# Reading a minibinder interface on a MarR family regulator

The surface covered by the binder was mostly helical, with hydrophobic, polar and charged side chains and a small contribution from loops. It belonged to a putative MarR family transcriptional regulator from Actinomycetes.

Target sequence: MPDEPRWLTTTEMDAWLPLLAVINQLPQALDQQLRTDAGISHVYYSMLALLSNAPDRTMTMGQLARDSFTSPSRLTHAVTSMEKRGWVARCADPENRRIQNVSLTDDGASLLVRIAPGHVDEVRRRVFDRLSPTQVEQLRDIASTLAEQN

Starting minibinder, 83 residues: SEMVELVKRRVDELAAMVAQAVKDAKSPAQKKRAELILEAGEAAYGNYKEARESASPEDKEDVDQRMLAYLTYLEQLLRQVMQ

Structure prediction before any mutation:
């Protein structure tokens, strides 16, 4: 038999199109809420949140770029901007001086404490308050499977 | 810029294609699929504008090219769902 594209089935298309809509709509909604309520982008908030959960509030520049899904050039601009605002600080890694580390400052941590409750409320309103407990468990399983790297 | 205007025209073209597809739809399911494609495109366009505004000069071309490629993908999905 000739090789053919493996087109989506009707059932798969009916799942794919709502997922595609969410993929595009949810980041925009969360970013708009943070810009309106706190004057920062979702990207900056996400970087600060990642740092706050990291050991010693510190990550390498490379790790932060990967975990925030940000290109290296966009990461550098963001870190420079947040450093000027006093939210993060850069330093050379003590074990490998070619590596740059980024650390969350006390001011950056205080900013997160102030804005995180409003952001969590938006995440609840957009996602979790619309789902049953069973659907939350299904979402966990589906998203975990899709997020796995080979 | 010319690329920003090109992207805007391509988004408007997608919207027109979806409007026609909605008129041509043979079932409520087909209509809903076309409408979801437009919703994805409109949201992606909002994301594109913000990403481009905040992008470094060297990243703006990549942002533009990624958005154009995505619009092409959505147009292909629309043709598939209208078969």
């Amino acid at each position: 038999m000739p090789d053919e594209p493996r087109w989506l089935t009707t059932t798969e298309m009916d799942a794919w199109l709502p997922l595609l809509a969410v993929i595009n709509q949810l980041p925009q909604a969360l970013d708009q809420q943070l810009r309106t309520d706190a004057g920062i982008s979702h990207v900056y908030y996400s970087m600060l949140a990642l740092l706050s959960n990291a050991p010693d509030r510190t990550m390498t520049m490379g790790q932060l770029a990967r975990d925030s899904f940000t290109s290296p050039s966009r990461l550098t601009h963001a870190v420079t901007s947040m450093e000027k605002r006093g939210w993060v600080a850069r330093c050379a890694d003590p074990e490998n001086r070619r590596i740059q580390n980024v650390s969350l400052t006390d001011d950056g941590a205080s900013l997160l404490v102030r804005i995180a409750p409003g952001h969590v409320d938006e995440v609840r309103r957009r996602v979790f308050d619309r789902l049953s407990p069973t659907q939350v468990e299904q979402l966990r399983d589906i998203a975990s499977t899709l997020a796995e790297q080979n | 810029s010319e690329m920003v205007e090109l992207v805007k025209r391509r988004v408007d073209e997608l919207a027109a294609m979806v409007a026609q597809a909605v008129k041509d739809a043979k079932s409520p399911a087909q209509k809903k699929r076309a409408e979801l494609i437009l919703e994805a495109g409109e949201a992606a366009y909002g994301n594109y504008k913000e990403a481009r505004e905040s992008a470094s000069p060297e990243d703006k071309e990549d942002v533009d090219q990624r958005m154009l490629a995505y619009l092409t993908y959505l147009e292909q999905l629309l043709r598939q769902v209208m078969q």

None of these binders was made or assayed, so every structure and outcome is a computed prediction. Each mutant was built on the current lead, the best design up to that point, and compared with it. All changes were in the binder.

## 1. S54D + Q80E

Two acidic side chains were introduced, in binder helices 2 and 3. The starting design could not be placed reliably on the target, so S54 and Q80 had no assignable contacts. In silico, the mutant performed about the same. Its placement was also uncertain, and the start remained the current lead.

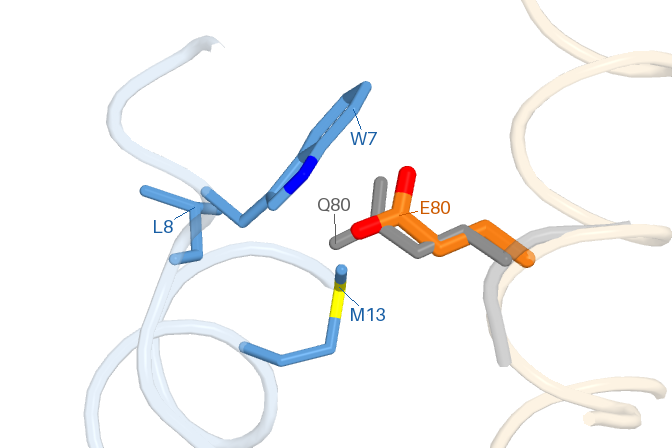
Q80E with target W7, L8 and M13; close-ups show the old side chain in gray, the new one in orange and target residues in blue. The close-ups each come from a single predicted structure, whose polar contacts are dashed; the description keeps to bonds found in a majority of the models.

## 2. R33E + L77F

This pair reversed a charge in helix 2 and enlarged a hydrophobic residue in helix 3, where neither original had a known partner. The mutant underperformed the start in silico. With no dependable binding geometry for either design, contacts could not explain why.

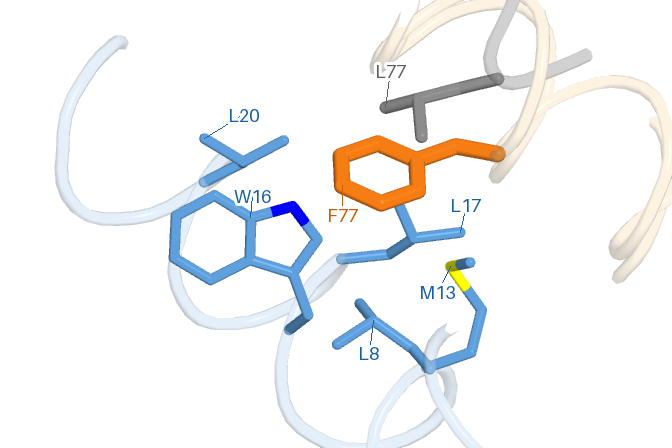
L77F with target L8, M13, W16, L17 and L20.

## 3. A40I + S54D

Both changes replaced small helix 2 residues whose contacts were undefined. The mutant outperformed the start by a wide margin in silico and became the current lead.

The binder now had a defined position, with I40 resting against target L17, L20 and A21, while D54 only grazed target R35 and H77. Isoleucine probably anchored the helix by covering a hydrophobic patch that alanine was too short to fill. S54D had brought no gain alongside Q80E, which also pointed to A40I, although that change was never tried alone.

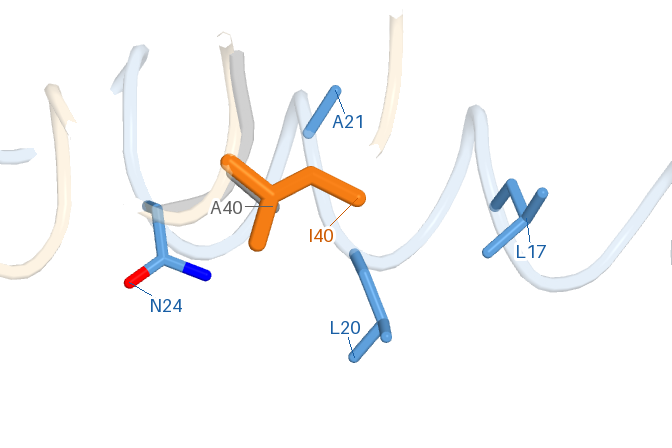
A40I with target L17, L20, A21 and N24.

## 4. Y73I + Q80E

In helix 3, binder Y73 had hydrogen-bonded to target W16, and Q80 had lain against target M13. Replacing them gave a mutant that greatly underperformed the current lead in silico.

I73 found no lasting partner, and E80 lay against target W7. Binder I37 lost target L17, while binder L77 gained it and D59 bonded to target S71. These scattered effects suggested a shifted interface, for which neither change could be blamed separately.

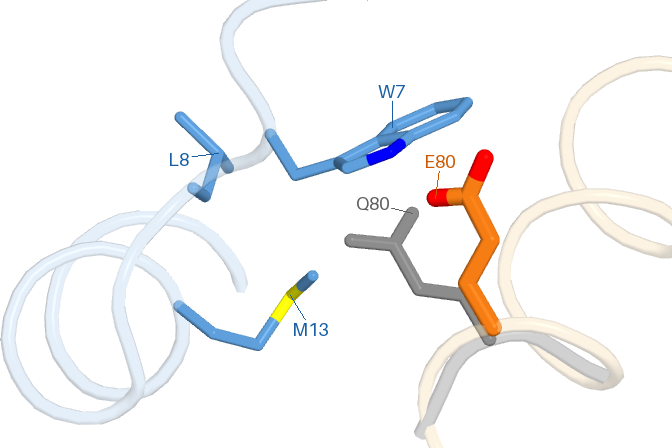
Q80E with target W7, L8 and M13.

## 5. N47I

Binder N47, in helix 2, had formed a hydrogen bond to the backbone of target N24. With isoleucine there, the design underperformed in silico. I47 still touched N24, but a hydrocarbon side chain cannot hydrogen-bond and probably suited this polar spot less well.

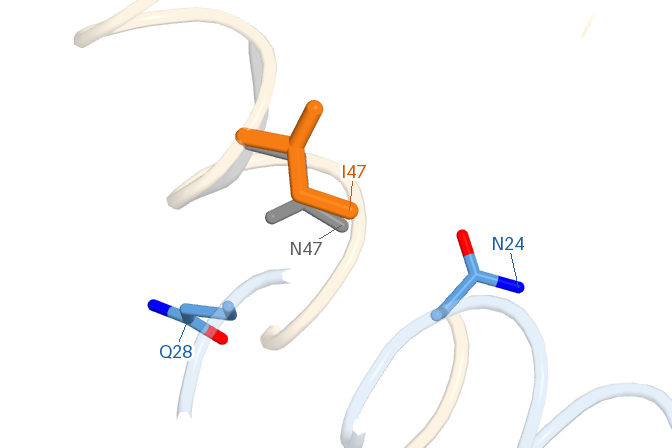
N47I with target N24 and Q28.

## 6. Y73E

Glutamate replaced the helix 3 tyrosine that bonded to target W16. The computed result was roughly a tie, and the current lead stayed. E73 made no persistent contact, so the bond appeared dispensable. Its loss alone was therefore unlikely to explain mutant 4.

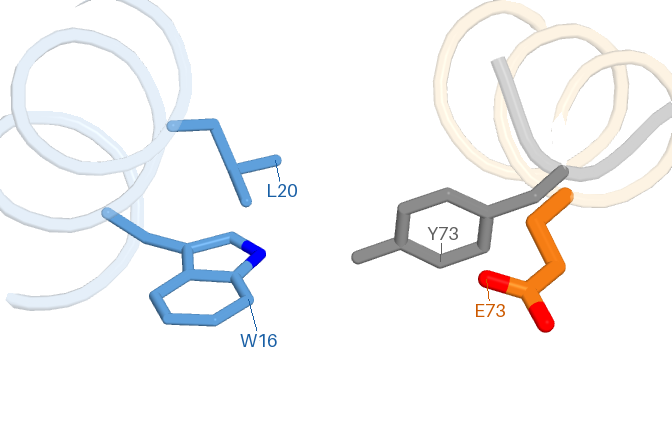
Y73E with target W16 and L20.

## 7. I40Q + D59L

Binder I40 had covered target L17, L20 and A21, while D59 in helix 3 had hydrogen-bonded to target S73. In silico, this mutant underperformed severely and could no longer be positioned with confidence. A polar amide on the hydrophobic patch plausibly undid the anchor, though losing the aspartate may also have mattered.

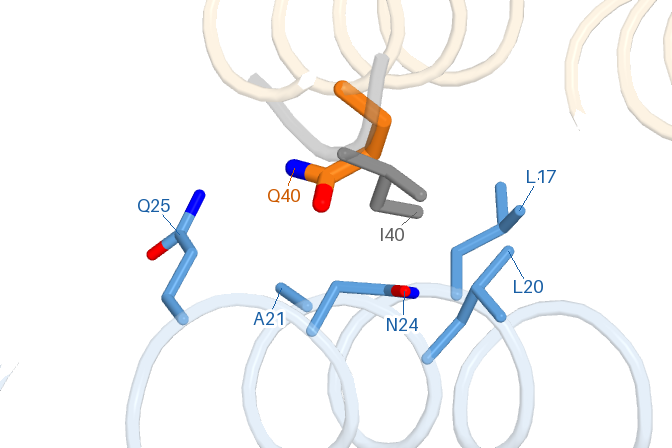
I40Q with target L17, L20, A21, N24 and Q25.

## 8. N47S + Y70F

Both original residues had hydrogen-bonded to target N24, N47 from helix 2 and Y70 from helix 3. The mutant ran about level with the current lead in silico and was not kept.

S47 just brushed target N24 and Q28, while F70 settled against target L20 and N24. Perhaps a small polar residue was tolerable at 47, or the ring's packing offset the lost bonds.

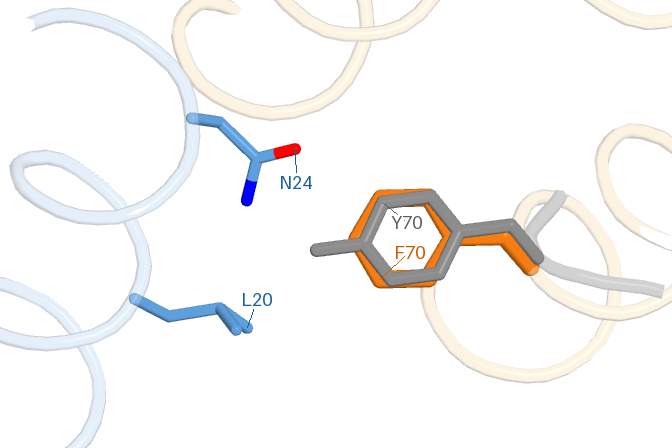
Y70F with target L20 and N24.

## 9. I37G + Y70R

Binder I37 in helix 2 had leaned on target L17, and Y70 had bonded to target N24. The pair of changes underperformed in silico.

R70 kept a bond to N24, but G37 had no stable contact. Binder L77 picked up target L17 as Q80 left target M13. Glycine removes packing and tends to destabilize helices, making it a plausible but unproven cause.

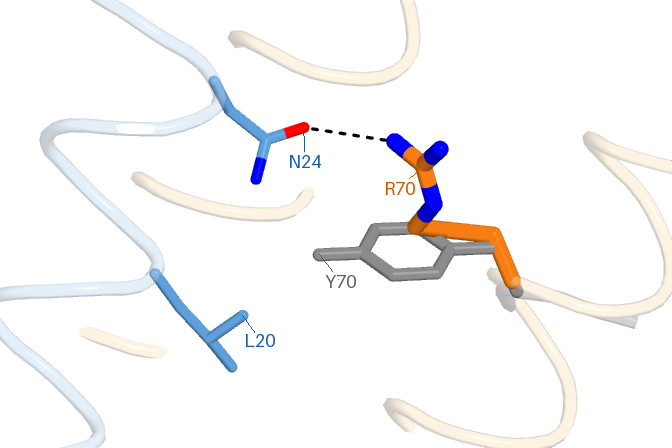
Y70R with target L20 and N24.

## 10. E50S

Binder E50, in helix 2, had held its negative charge close to that of target D31. The serine mutant outperformed the current lead in silico and took its place.

S50 hydrogen-bonded to D31, apparently turning a repulsion into an attraction. Nearby, binder N47 gained packing and a backbone hydrogen bond with target Q28, and binder E53 formed a salt bridge with target R35. One change seemed to let a whole stretch of helix settle.

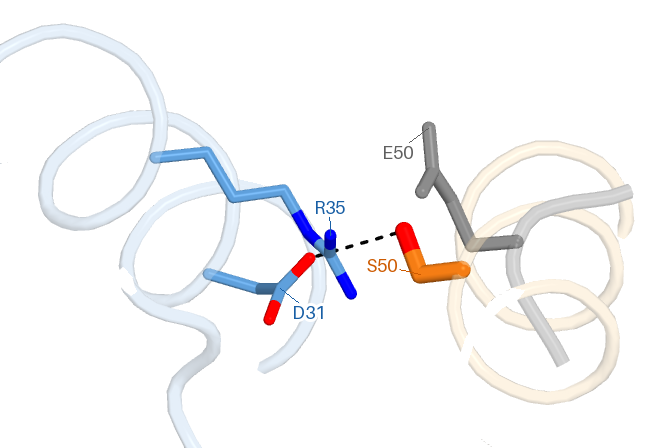
E50S with target D31 and R35.

## 11. L36M + Y70E

Binder L36 in helix 2 had contacted target L17 and P18, while Y70 had both bonded to and pressed against target N24. Performance in silico hardly moved, and neither change was retained.

M36 preserved the hydrophobic contacts. E70 scarcely reached N24, and binder E39 lost its bond to target Q25, suggesting that these polar contacts were not essential.

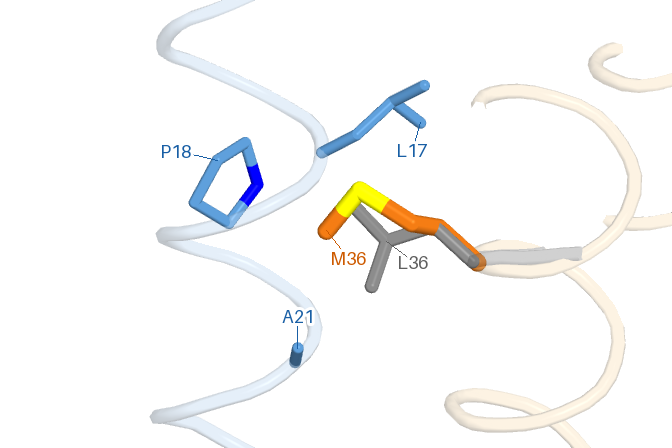
L36M with target L17, P18 and A21.

## 12. S56G

Binder S56 sat in the loop between helices 2 and 3, against target H77. Glycine outperformed serine in silico, and the change was carried forward.

G56 barely met H77, but binder S50 gained a hydrogen bond to target R35. Glycine allows backbone angles that other residues disfavor, so it may have eased the turn and improved the seating of helix 2.

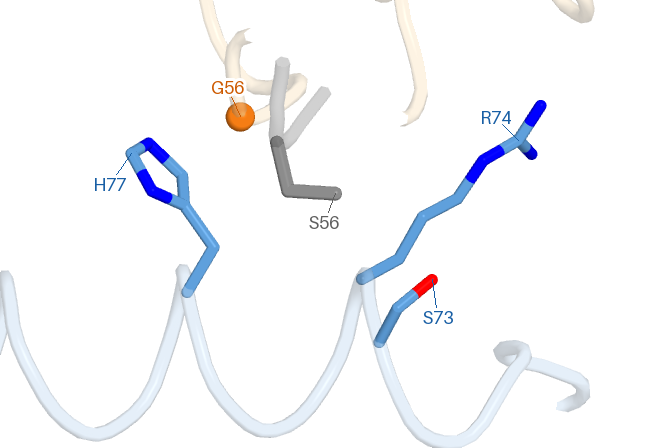
S56G with target S73, R74 and H77.

## 13. G46T

In helix 2, binder G46 had made only glancing contact with target Q28. The threonine mutant underperformed in silico.

T46 packed against Q28, while binder N47 lost its hold on that residue and S50 lost its bond to target D31. The added bulk probably displaced the helix. New contacts from binder E58 and D59 to target S73 and S71, respectively, evidently did not compensate.

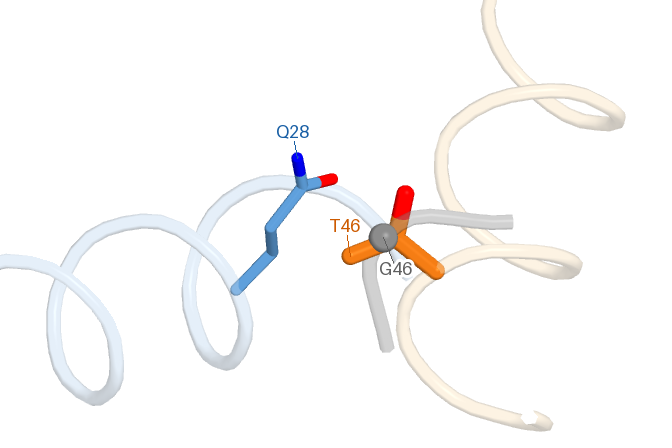
G46T with target Q28.

## 14. L77I

Binder L77 in helix 3 had rested on target M13 and L17. Its isomer roughly matched it in silico, leaving the current lead in place. I77 only skimmed both residues, which suggested that close packing here contributed little.

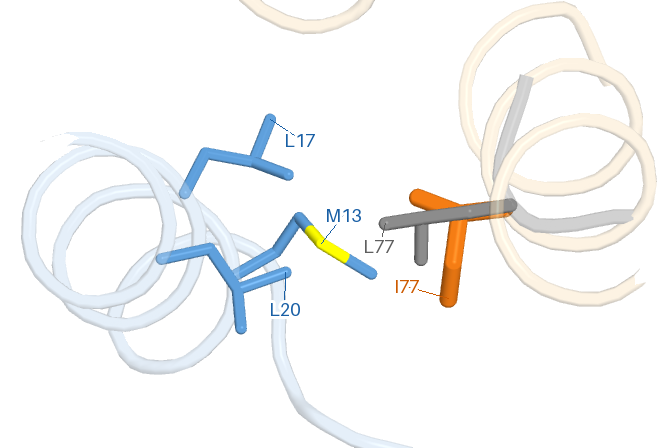
L77I with target M13, L17 and L20.

## 15. A43I

The methyl group of binder A43, in helix 2, had nestled against target N24 and Q25. Enlarging it made the design underperform heavily in silico.

I43 touched the same residues, and binder Q80 reached target W7. However, hydrogen bonds vanished from binder N47 to target Q28 and from S50 to target D31 and R35. The substitution that seemed to fill a space at position 40 probably acted as a wedge here.

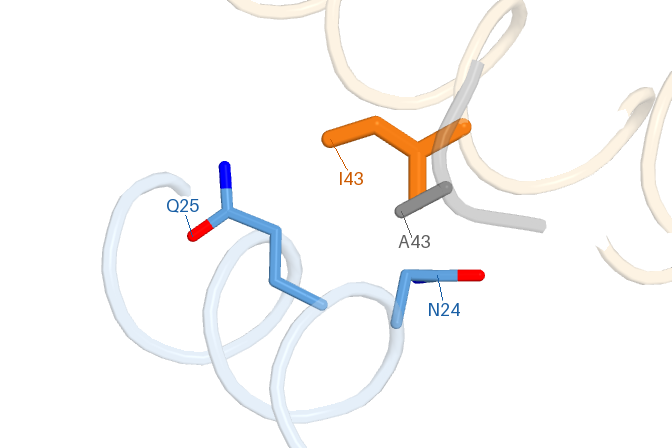
A43I with target N24 and Q25.

## 16. A44G + R66M

Binder A44 in helix 2 had lightly touched target N24, and R66 in helix 3 had sat near another positive charge, target R74. No clear difference emerged in silico, so the pair was dropped.

G44 and M66 made only faint contact with those same partners, and binder D54 lost a backbone hydrogen bond with target H77. Any relief from repulsion may have been canceled by placing glycine in a helix.

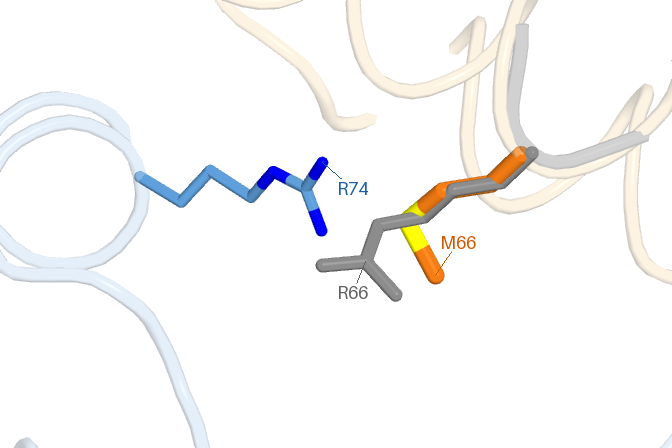
R66M with target R74.

## 17. N47A

By now, binder N47 lay against target Q28 and bonded to the backbones of both N24 and Q28. Trimmed to alanine, it underperformed in silico.

A47 hardly reached Q28, and binder S50 lost its bonds to target D31 and R35. The asparagine thus appeared to support the neighboring polar network as well as its own contacts.

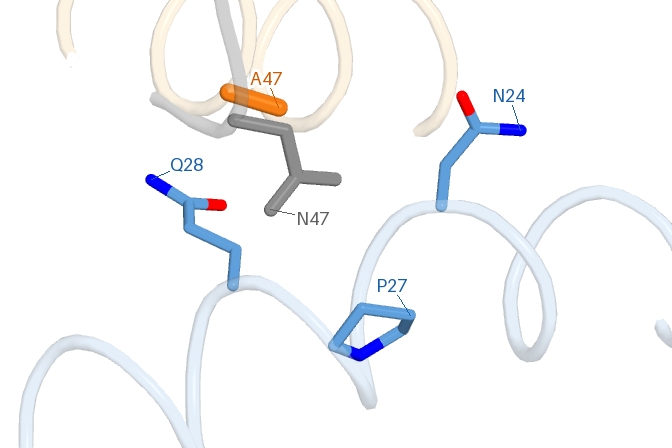
N47A with target N24, P27 and Q28.

## 18. E42Q + R66E

Binder E42 in helix 2 had no consistent partner, while R66 still faced the like charge of target R74. This mutant outperformed the current lead in silico, and both changes were kept.

E66 formed a salt bridge with R74, whereas Q42 remained unengaged. The charge reversal was the likelier source of the gain, although the two changes were not separated.

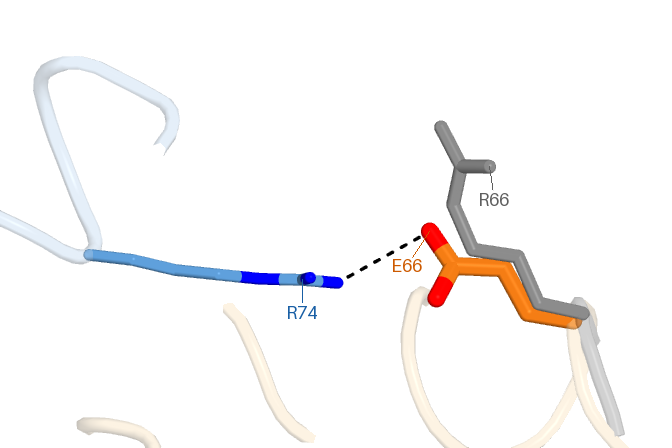
R66E with target R74.

## 19. L77W

A large aromatic ring replaced the helix 3 leucine that contacted target M13 and L17. The mutant came out about even in silico and was not adopted.

W77 reached target L8, M13 and W16. Meanwhile, binder Y73 lost target W16 and L20, and I40 exchanged target L17 for N24. The extra bulk seemed to redistribute contacts without a net benefit.

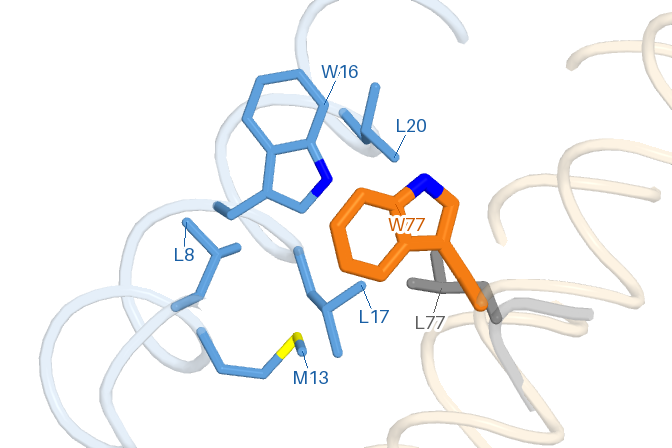
L77W with target L8, M13, W16, L17 and L20.

## The final design and what the target favored

The best design was mutant 18, carrying A40I + E42Q + E50S + S54D + S56G + R66E. It far outperformed the start in silico, and its interface was predicted with confidence.

Final sequence: SEMVELVKRRVDELAAMVAQAVKDAKSPAQKKRAELILEIGQAAYGNYKSAREDAGPEDKEDVDQEMLAYLTYLEQLLRQVMQ

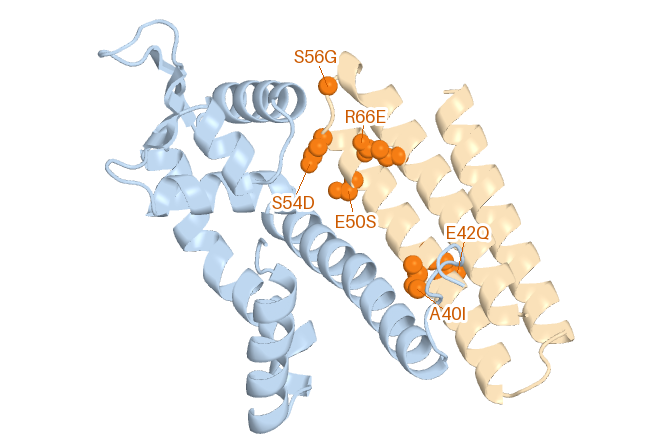
The final complex, with the target in pale blue, the binder in pale orange and side chains that differ from the start as orange spheres.

Above all, the predictions favored a hydrophobic anchor such as isoleucine at binder position 40, covering target L17, L20 and A21, with nonpolar neighbors at 36 and 37. Further along helix 2, they favored small residues at 43 and 46, asparagine at 47 to bond with the target backbone, and serine at 50 beside target D31 and R35. Glycine suited the loop at 56.

Complementary charges surrounded this core: binder R33 paired with target D14, E53 and D54 with target R35, and E66 with target R74. Binder positions 70, 73 and 77 added contacts but each tolerated some substitutions.

The predictions argued against a tiny or polar anchor, branched bulk at 43 or 46, a nonpolar residue at 47, and like charges facing target D31 or R74.